Client: The target is the Co2+/Mg2+ efflux protein ApaG: MSVKNNNISIKVISHFVKSRSSPENSIFLFSYDVKIKNNGDSEVQLLSRYWHIQDGDGNVEEVRGPGVIGLQPLIKPRMTFEYSSFCPLKTPLGIMSGSYQMKLKSEETFDAPIPAFSLHATEHID

The starting nanobody is: QVQLVESVGGLVQPGDSLRLSCAASGPTSSGRGLAWFRQVPGKEREFVSHIFDEGARIYADSVEGRFTISRDSAKRTVYLQMNTLAPEDTAAYYCAAVKPSPYFTVFTLKYVSWGQGTLVTVSS

Predicted starting complex, target first:
Amino acid sequence: MSVKNNNISIKVISHFVKSRSSPENSIFLFSYDVKIKNNGDSEVQLLSRYWHIQDGDGNVEEVRGPGVIGLQPLIKPRMTFEYSSFCPLKTPLGIMSGSYQMKLKSEETFDAPIPAFSLHATEHID
Amino acid sequence: QVQLVESVGGLVQPGDSLRLSCAASGPTSSGRGLAWFRQVPGKEREFVSHIFDEGARIYADSVEGRFTISRDSAKRTVYLQMNTLAPEDTAAYYCAAVKPSPYFTVFTLKYVSWGQGTLVTVSS
Repeated sequence: MSVKNNNISIKVISHFVKSRSSPENSIFLFSYDVKIKNNGDSEVQLLSRYWHIQDGDGNVEEVRGPGVIGLQPLIKPRMTFEYSSFCPLKTPLGIMSGSYQMKLKSEETFDAPIPAFSLHATEHID
Repeated sequence: QVQLVESVGGLVQPGDSLRLSCAASGPTSSGRGLAWFRQVPGKEREFVSHIFDEGARIYADSVEGRFTISRDSAKRTVYLQMNTLAPEDTAAYYCAAVKPSPYFTVFTLKYVSWGQGTLVTVSS
């Protein structure tokens, strides 16, 4: 099997959530909207997530867990699954990347990579 | 057992927008959300979109980027915002509810309750 995402397209858009952030307490909250499109010919099930999160000071946090937001969706060919979640940082800048572990009907699994995207507070205090 | 009532559809021009609503009443479906399907006469029902109580959404490729599903939990109502309508979107639109599931995830969505449908016509 190719190291590619098996025709799974992943797009992420992040937003700074100013109203739920507290820069004076080093709390910068971001939301991110994920779109997962199955361009393949076979259905896939999202089993687990992996996130690599680096803040503006270079600190790294890694998150692993089953599913996304309490779901392990089955994504059929020509369907897009969309969800949103949050990422708190201690800095106004950061980078997220990762992967989703997917399962085919054959029971084989593969990782669908999540392209790196930036987290950036539009207004922040140094 | 859950009862689903779609809003009135309509006749629109290509490129127009239309918003459908689906109000649910009766027994709660155990939180797996509601969906929209559509059917052109002589064809099988086609999945359009699903919204989970957790806020996740599924879209068929044919409507992704043009249609948006959303919900108002307090009113037990789901909406389908249909933008950039084309003649190919002409169909009867049905709201559907999933069989209750006690499990953390739902691997297969089995739709067991259906609205009566509402016609959307996009002139050619």

Consultant: Every structure and effect here comes from computational prediction rather than measurement.

Client: Numbering each chain sequentially, what does I58H+T105H do to the nanobody?

Consultant: Predicted affinity decreases sharply. Originally, binder I58 in CDR2 rests against target M79 and F81, while T105 in CDR3 only grazes target Q72. The variant has no reliable placement. Polar histidine may suit that hydrophobic patch poorly, but the mutations cannot be separated.

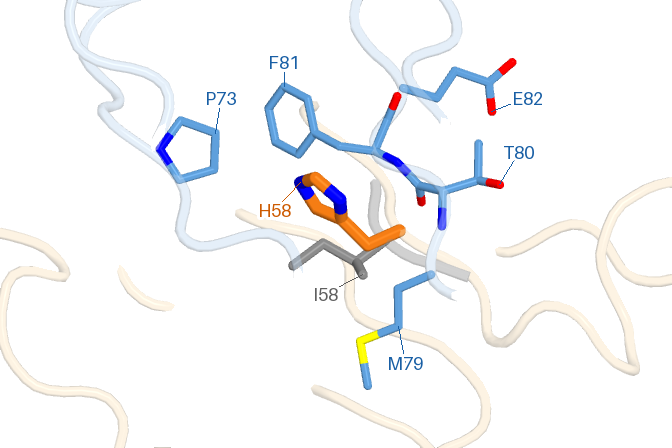
I58H overlaid on the earlier pose near M79 and F81, with the old side chain gray, the new orange and target residues blue. The close-ups each come from a single predicted structure, whose polar contacts are dashed; a bond that most other predictions lack is treated as absent in the text.

Client: What about A56I+I58L, both in CDR2?

Consultant: The pair is expected to hurt badly. Binder A56 and I58 both lie against target F81, and after the change no dependable complex emerges. Both positions stay hydrophobic, so size or shape is the likelier problem.

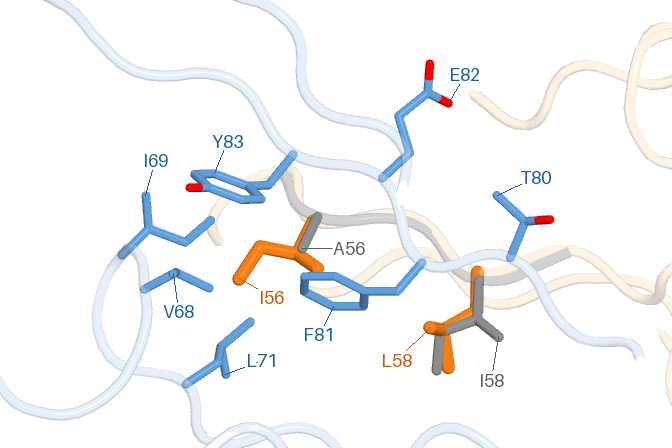
A56I+I58L overlaid on the earlier pose, near target L71, F81 and Y83.

Client: And E54W+A56F, in the same loop?

Consultant: That is computed to be very unfavorable. Binder E54 normally touches target I69 and L71, with A56 against F81. Two bulky rings may overcrowd this surface, though the binding arrangement is too uncertain to show it.

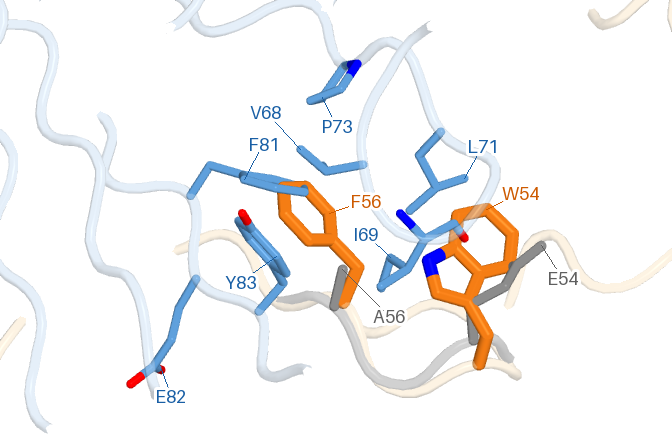
E54W+A56F overlaid on the earlier pose, near target I69, L71 and F81.

Client: How does E54W fare alone?

Consultant: It is predicted to impair binding severely. No trustworthy pose remains, so this mutation suffices to unsettle the interface. Although target I69 and L71 are hydrophobic, a large greasy ring appears to be a poor substitute for flexible glutamate beside them.

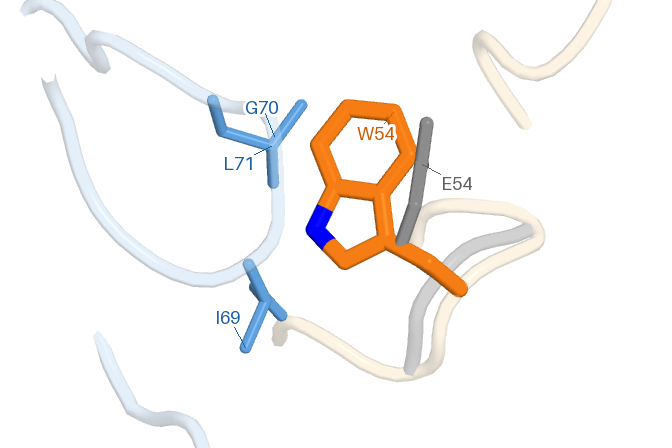
E54W overlaid on the earlier pose, beside target I69 and L71.

Client: What happens with R32N+I58G?

Consultant: Predicted affinity falls steeply, and the docking becomes uncertain. Binder R32 in CDR1 only brushes target L71, whereas glycine at 58 removes the side chain covering M79 and F81. That loss is a plausible cause, but it is not isolated.

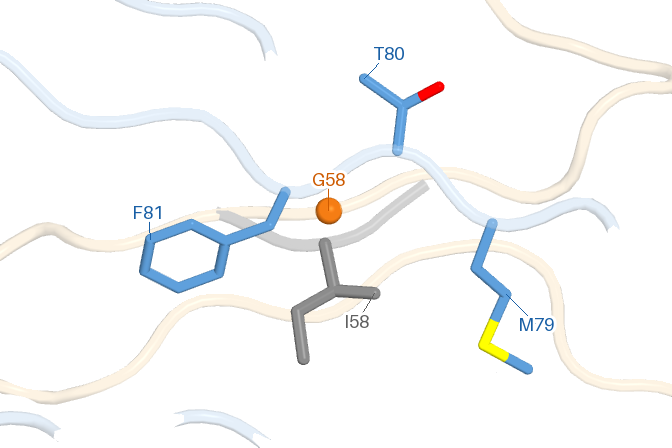
I58G overlaid on the earlier pose, near target M79 and F81.

Client: And R32S+V106F, in CDR1 and CDR3?

Consultant: This design is expected to hurt greatly. Binder R32 and V106 merely skim target L71 and Q72, respectively, yet the variant finds no convincing placement. Such marginal contacts do not explain the result.

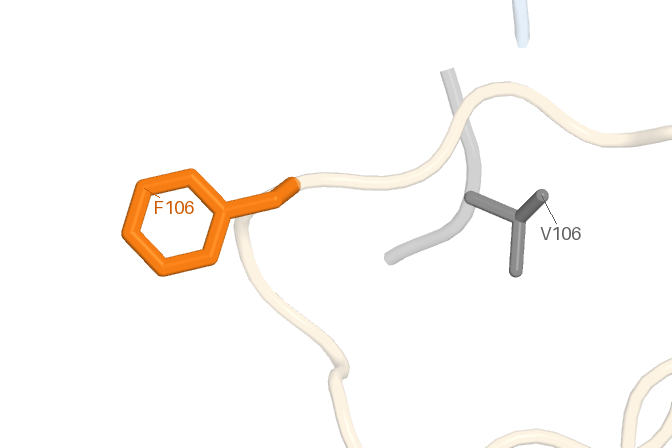
V106F overlaid on the earlier pose, with no target residue close enough to draw.

Client: What does I58L do by itself?

Consultant: Predicted affinity increases greatly, making this the running best. Binder L58 keeps target F81 but loses M79, while binder F107 in CDR3 shifts from target Q45 to L71. Leucine branches farther from the backbone than isoleucine, which may let the interface settle more comfortably. This also points to A56I as the trouble in the earlier pair.

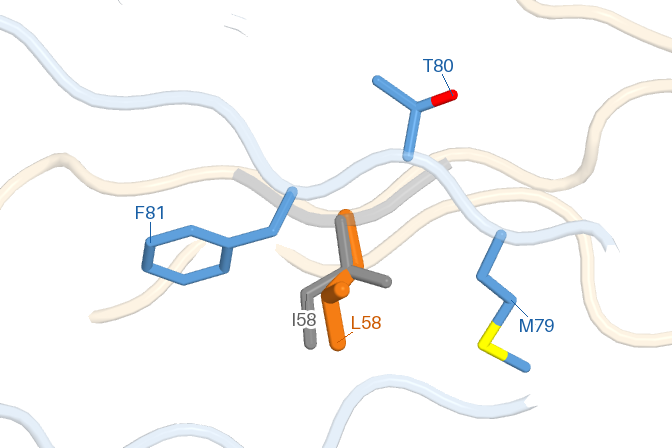
I58L beside target M79, T80 and F81.

Client: Building on that, what about R32L?

Consultant: It is computed to be unfavorable. Neither arginine nor leucine at binder position 32 holds a steady target contact, but binder E54 loses its contact with target L71. The effect may be indirect, with CDR1 influencing how CDR2 sits.

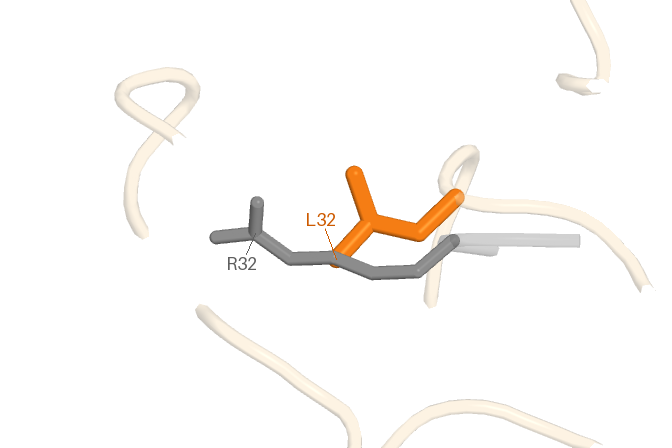
R32L, with no target residue close enough to draw.

Client: How about F52E+Y59G in CDR2?

Consultant: Together they are predicted to impair binding heavily, leaving no credible pose. In the running best, binder F52 lies against target L71 and F81, and Y59 forms a backbone hydrogen bond with T80. Glutamate brings charge to a hydrophobic patch, and glycine may loosen the bonded backbone. Either could be responsible.

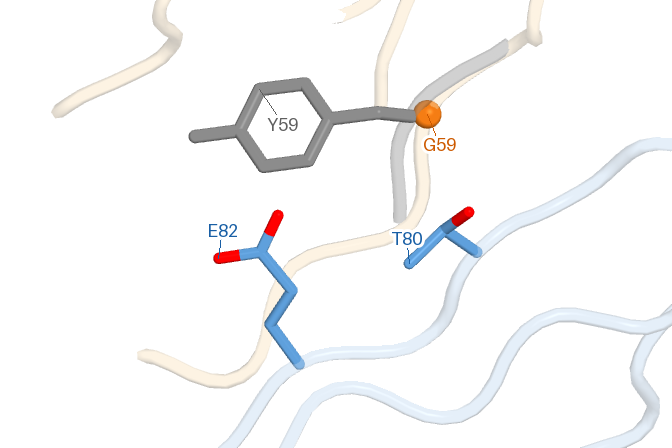
Y59G near target T80 and E82.

Client: And F52S+F104D?

Consultant: Predicted affinity drops a long way, and the nanobody's position becomes unreliable. The mutations remove the binder's ring against target L71 and F81, along with a CDR3 ring against G70. This design alone cannot say which matters more.

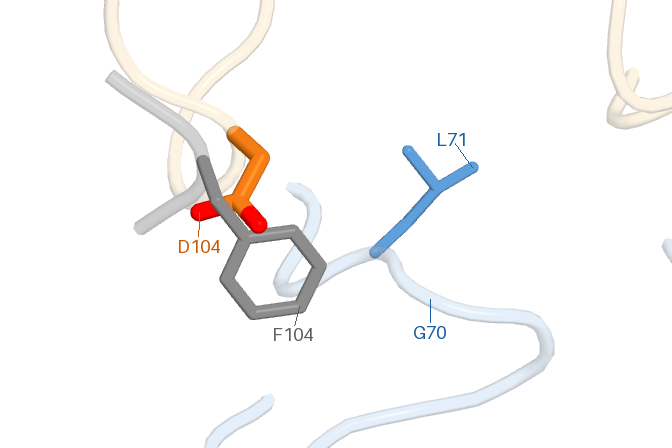
F104D near target G70 and L71.

Client: What comes of R57K+Y103S?

Consultant: This pair is expected to help and becomes the running best, on top of I58L. Binder K57 in CDR2 keeps arginine's backbone hydrogen bond with target E82, and CDR3 position 103 has no lasting target contact before or after. The contacts neither explain the gain nor assign it to one mutation.

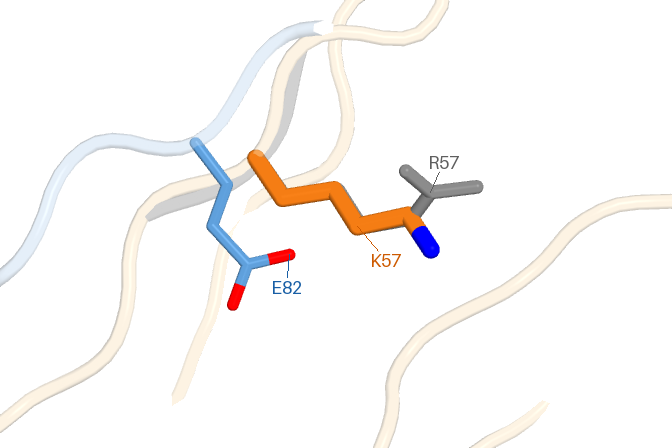
R57K beside target E82.

Client: What about adding A56I+T105S?

Consultant: That is computed to be strongly unfavorable, with no well-defined complex. In the running best, binder A56 nestles against target F81 and Y83, while T105 only brushes Q45 and Q72. Isoleucine may again be too large, though T105S could contribute.

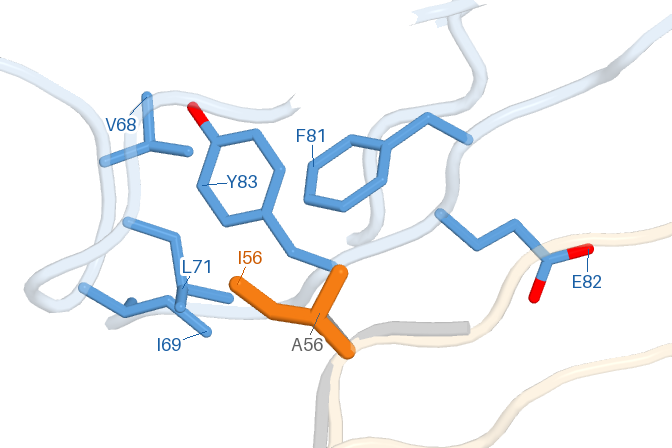
A56I overlaid on the earlier pose, near target F81 and Y83.

Client: And F52D+A56K?

Consultant: They are expected to hurt severely, and no pose can be trusted. Binder F52 and A56 share a largely hydrophobic surface formed by target L71, F81 and Y83. Burying charges there would probably be costly, but the blame cannot be divided.

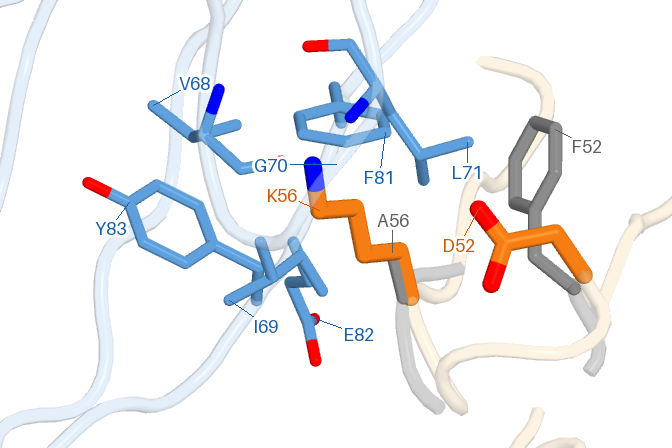
F52D+A56K overlaid on the earlier pose, near target L71, F81 and Y83.

Client: How does F52W+F104D fare?

Consultant: It is predicted to improve binding, and both mutations join the running best. Binder W52 retains target L71 and F81, L58 regains M79, and D104 gives up phenylalanine's contact with G70. The broader ring may cover the patch better, although neither mutation is isolated. Since F104D is tolerated here, F52S looks the likelier culprit in the earlier pairing.

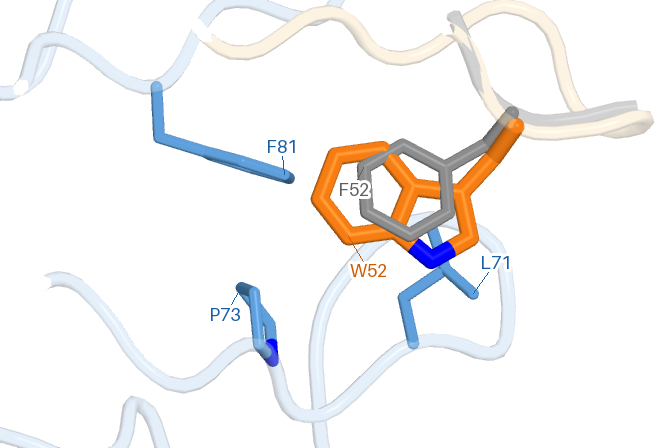
F52W beside target L71, P73 and F81.

Client: What does E54L do?

Consultant: Predicted affinity decreases. Binder E54 lies against target I69 and L71, whereas leucine just grazes I69. As with tryptophan, more hydrophobicity brings no benefit. Glutamate's unbranched stem may fit along these residues while its charge stays in water.

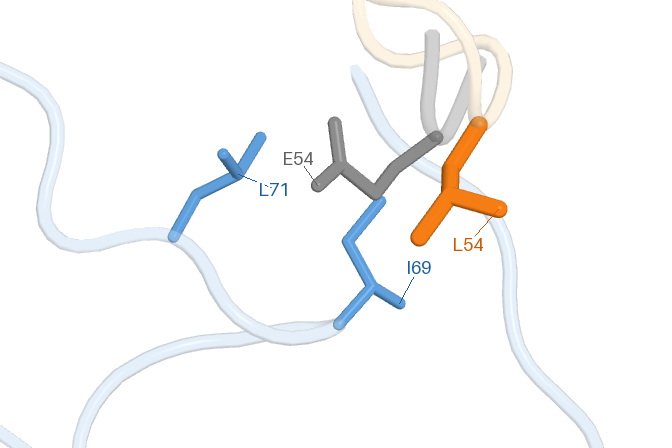
E54L beside target I69 and L71.

Client: And A56V?

Consultant: It is predicted to impair binding greatly. The nanobody adopts a different pose, with V56 against target F86 and P88 instead of alanine's partner, F81. Even this modest enlargement seems too much for the original site, consistent with the other bulkier residues tried there.

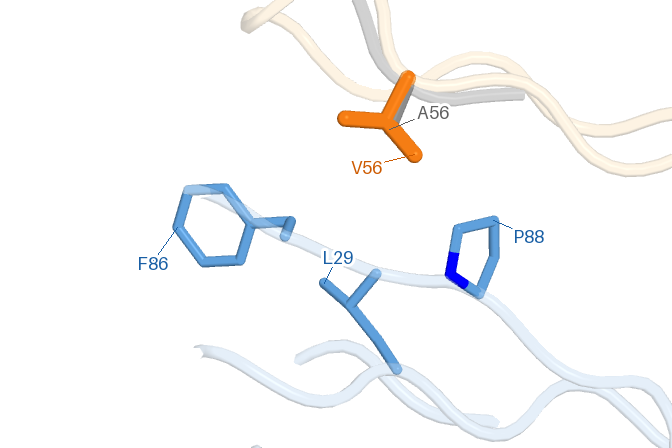
A56V with the old binder overlaid on the new pose, near target L29, F86 and P88.

Client: What about S101D in CDR3?

Consultant: Predicted affinity is essentially unchanged, so the running best stays. Neither serine nor aspartate at this binder position engages the target consistently, which probably explains why the added charge matters little.

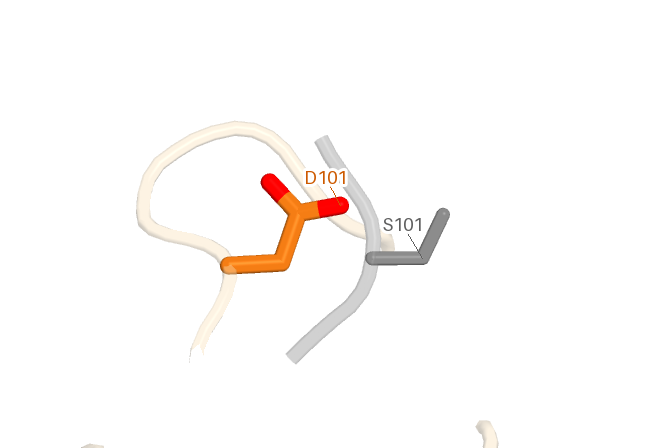
S101D with the old binder overlaid on the new pose, and no target residue close enough to draw.

Client: Which design is best overall?

Consultant: The one carrying F52W+R57K+I58L+Y103S+F104D, with a confidently modelled interface and a large increase in predicted affinity over the start.

Its sequence is: QVQLVESVGGLVQPGDSLRLSCAASGPTSSGRGLAWFRQVPGKEREFVSHIWDEGAKLYADSVEGRFTISRDSAKRTVYLQMNTLAPEDTAAYYCAAVKPSPSDTVFTLKYVSWGQGTLVTVSS

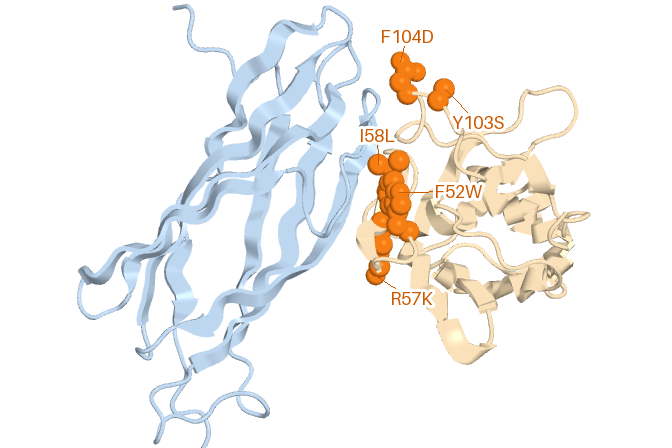
The final complex, with the target pale blue, the binder pale orange and side chains differing from the start as orange spheres.

Client: So what does this target want from a binder?

Consultant: The predictions favor a closely fitted CDR2 over target I69, L71, M79 and F81. In the binder, that means an aromatic residue at 52, glutamate at 54, small alanine at 56 and leucine at 58.

Binder K57, Y59 and framework D61 form backbone hydrogen bonds with target E82, T80 and R78, respectively. Acidic D61 and E64 make salt bridges with target K37 and K35, framework F47 covers M79, and F107 meets Q45 and Q72. Those framework residues and F107 are never mutated, so their preferences remain untested.

The predictions argue against enlarging binder position 56, putting tryptophan or leucine at 54, or replacing R32 despite its minimal contact. Polar or charged residues at 52, and histidine or glycine at 58, also look unfavorable, though only in paired mutations. CDR3 positions 101, 103 and 104 appear more forgiving and can accept small polar or acidic side chains.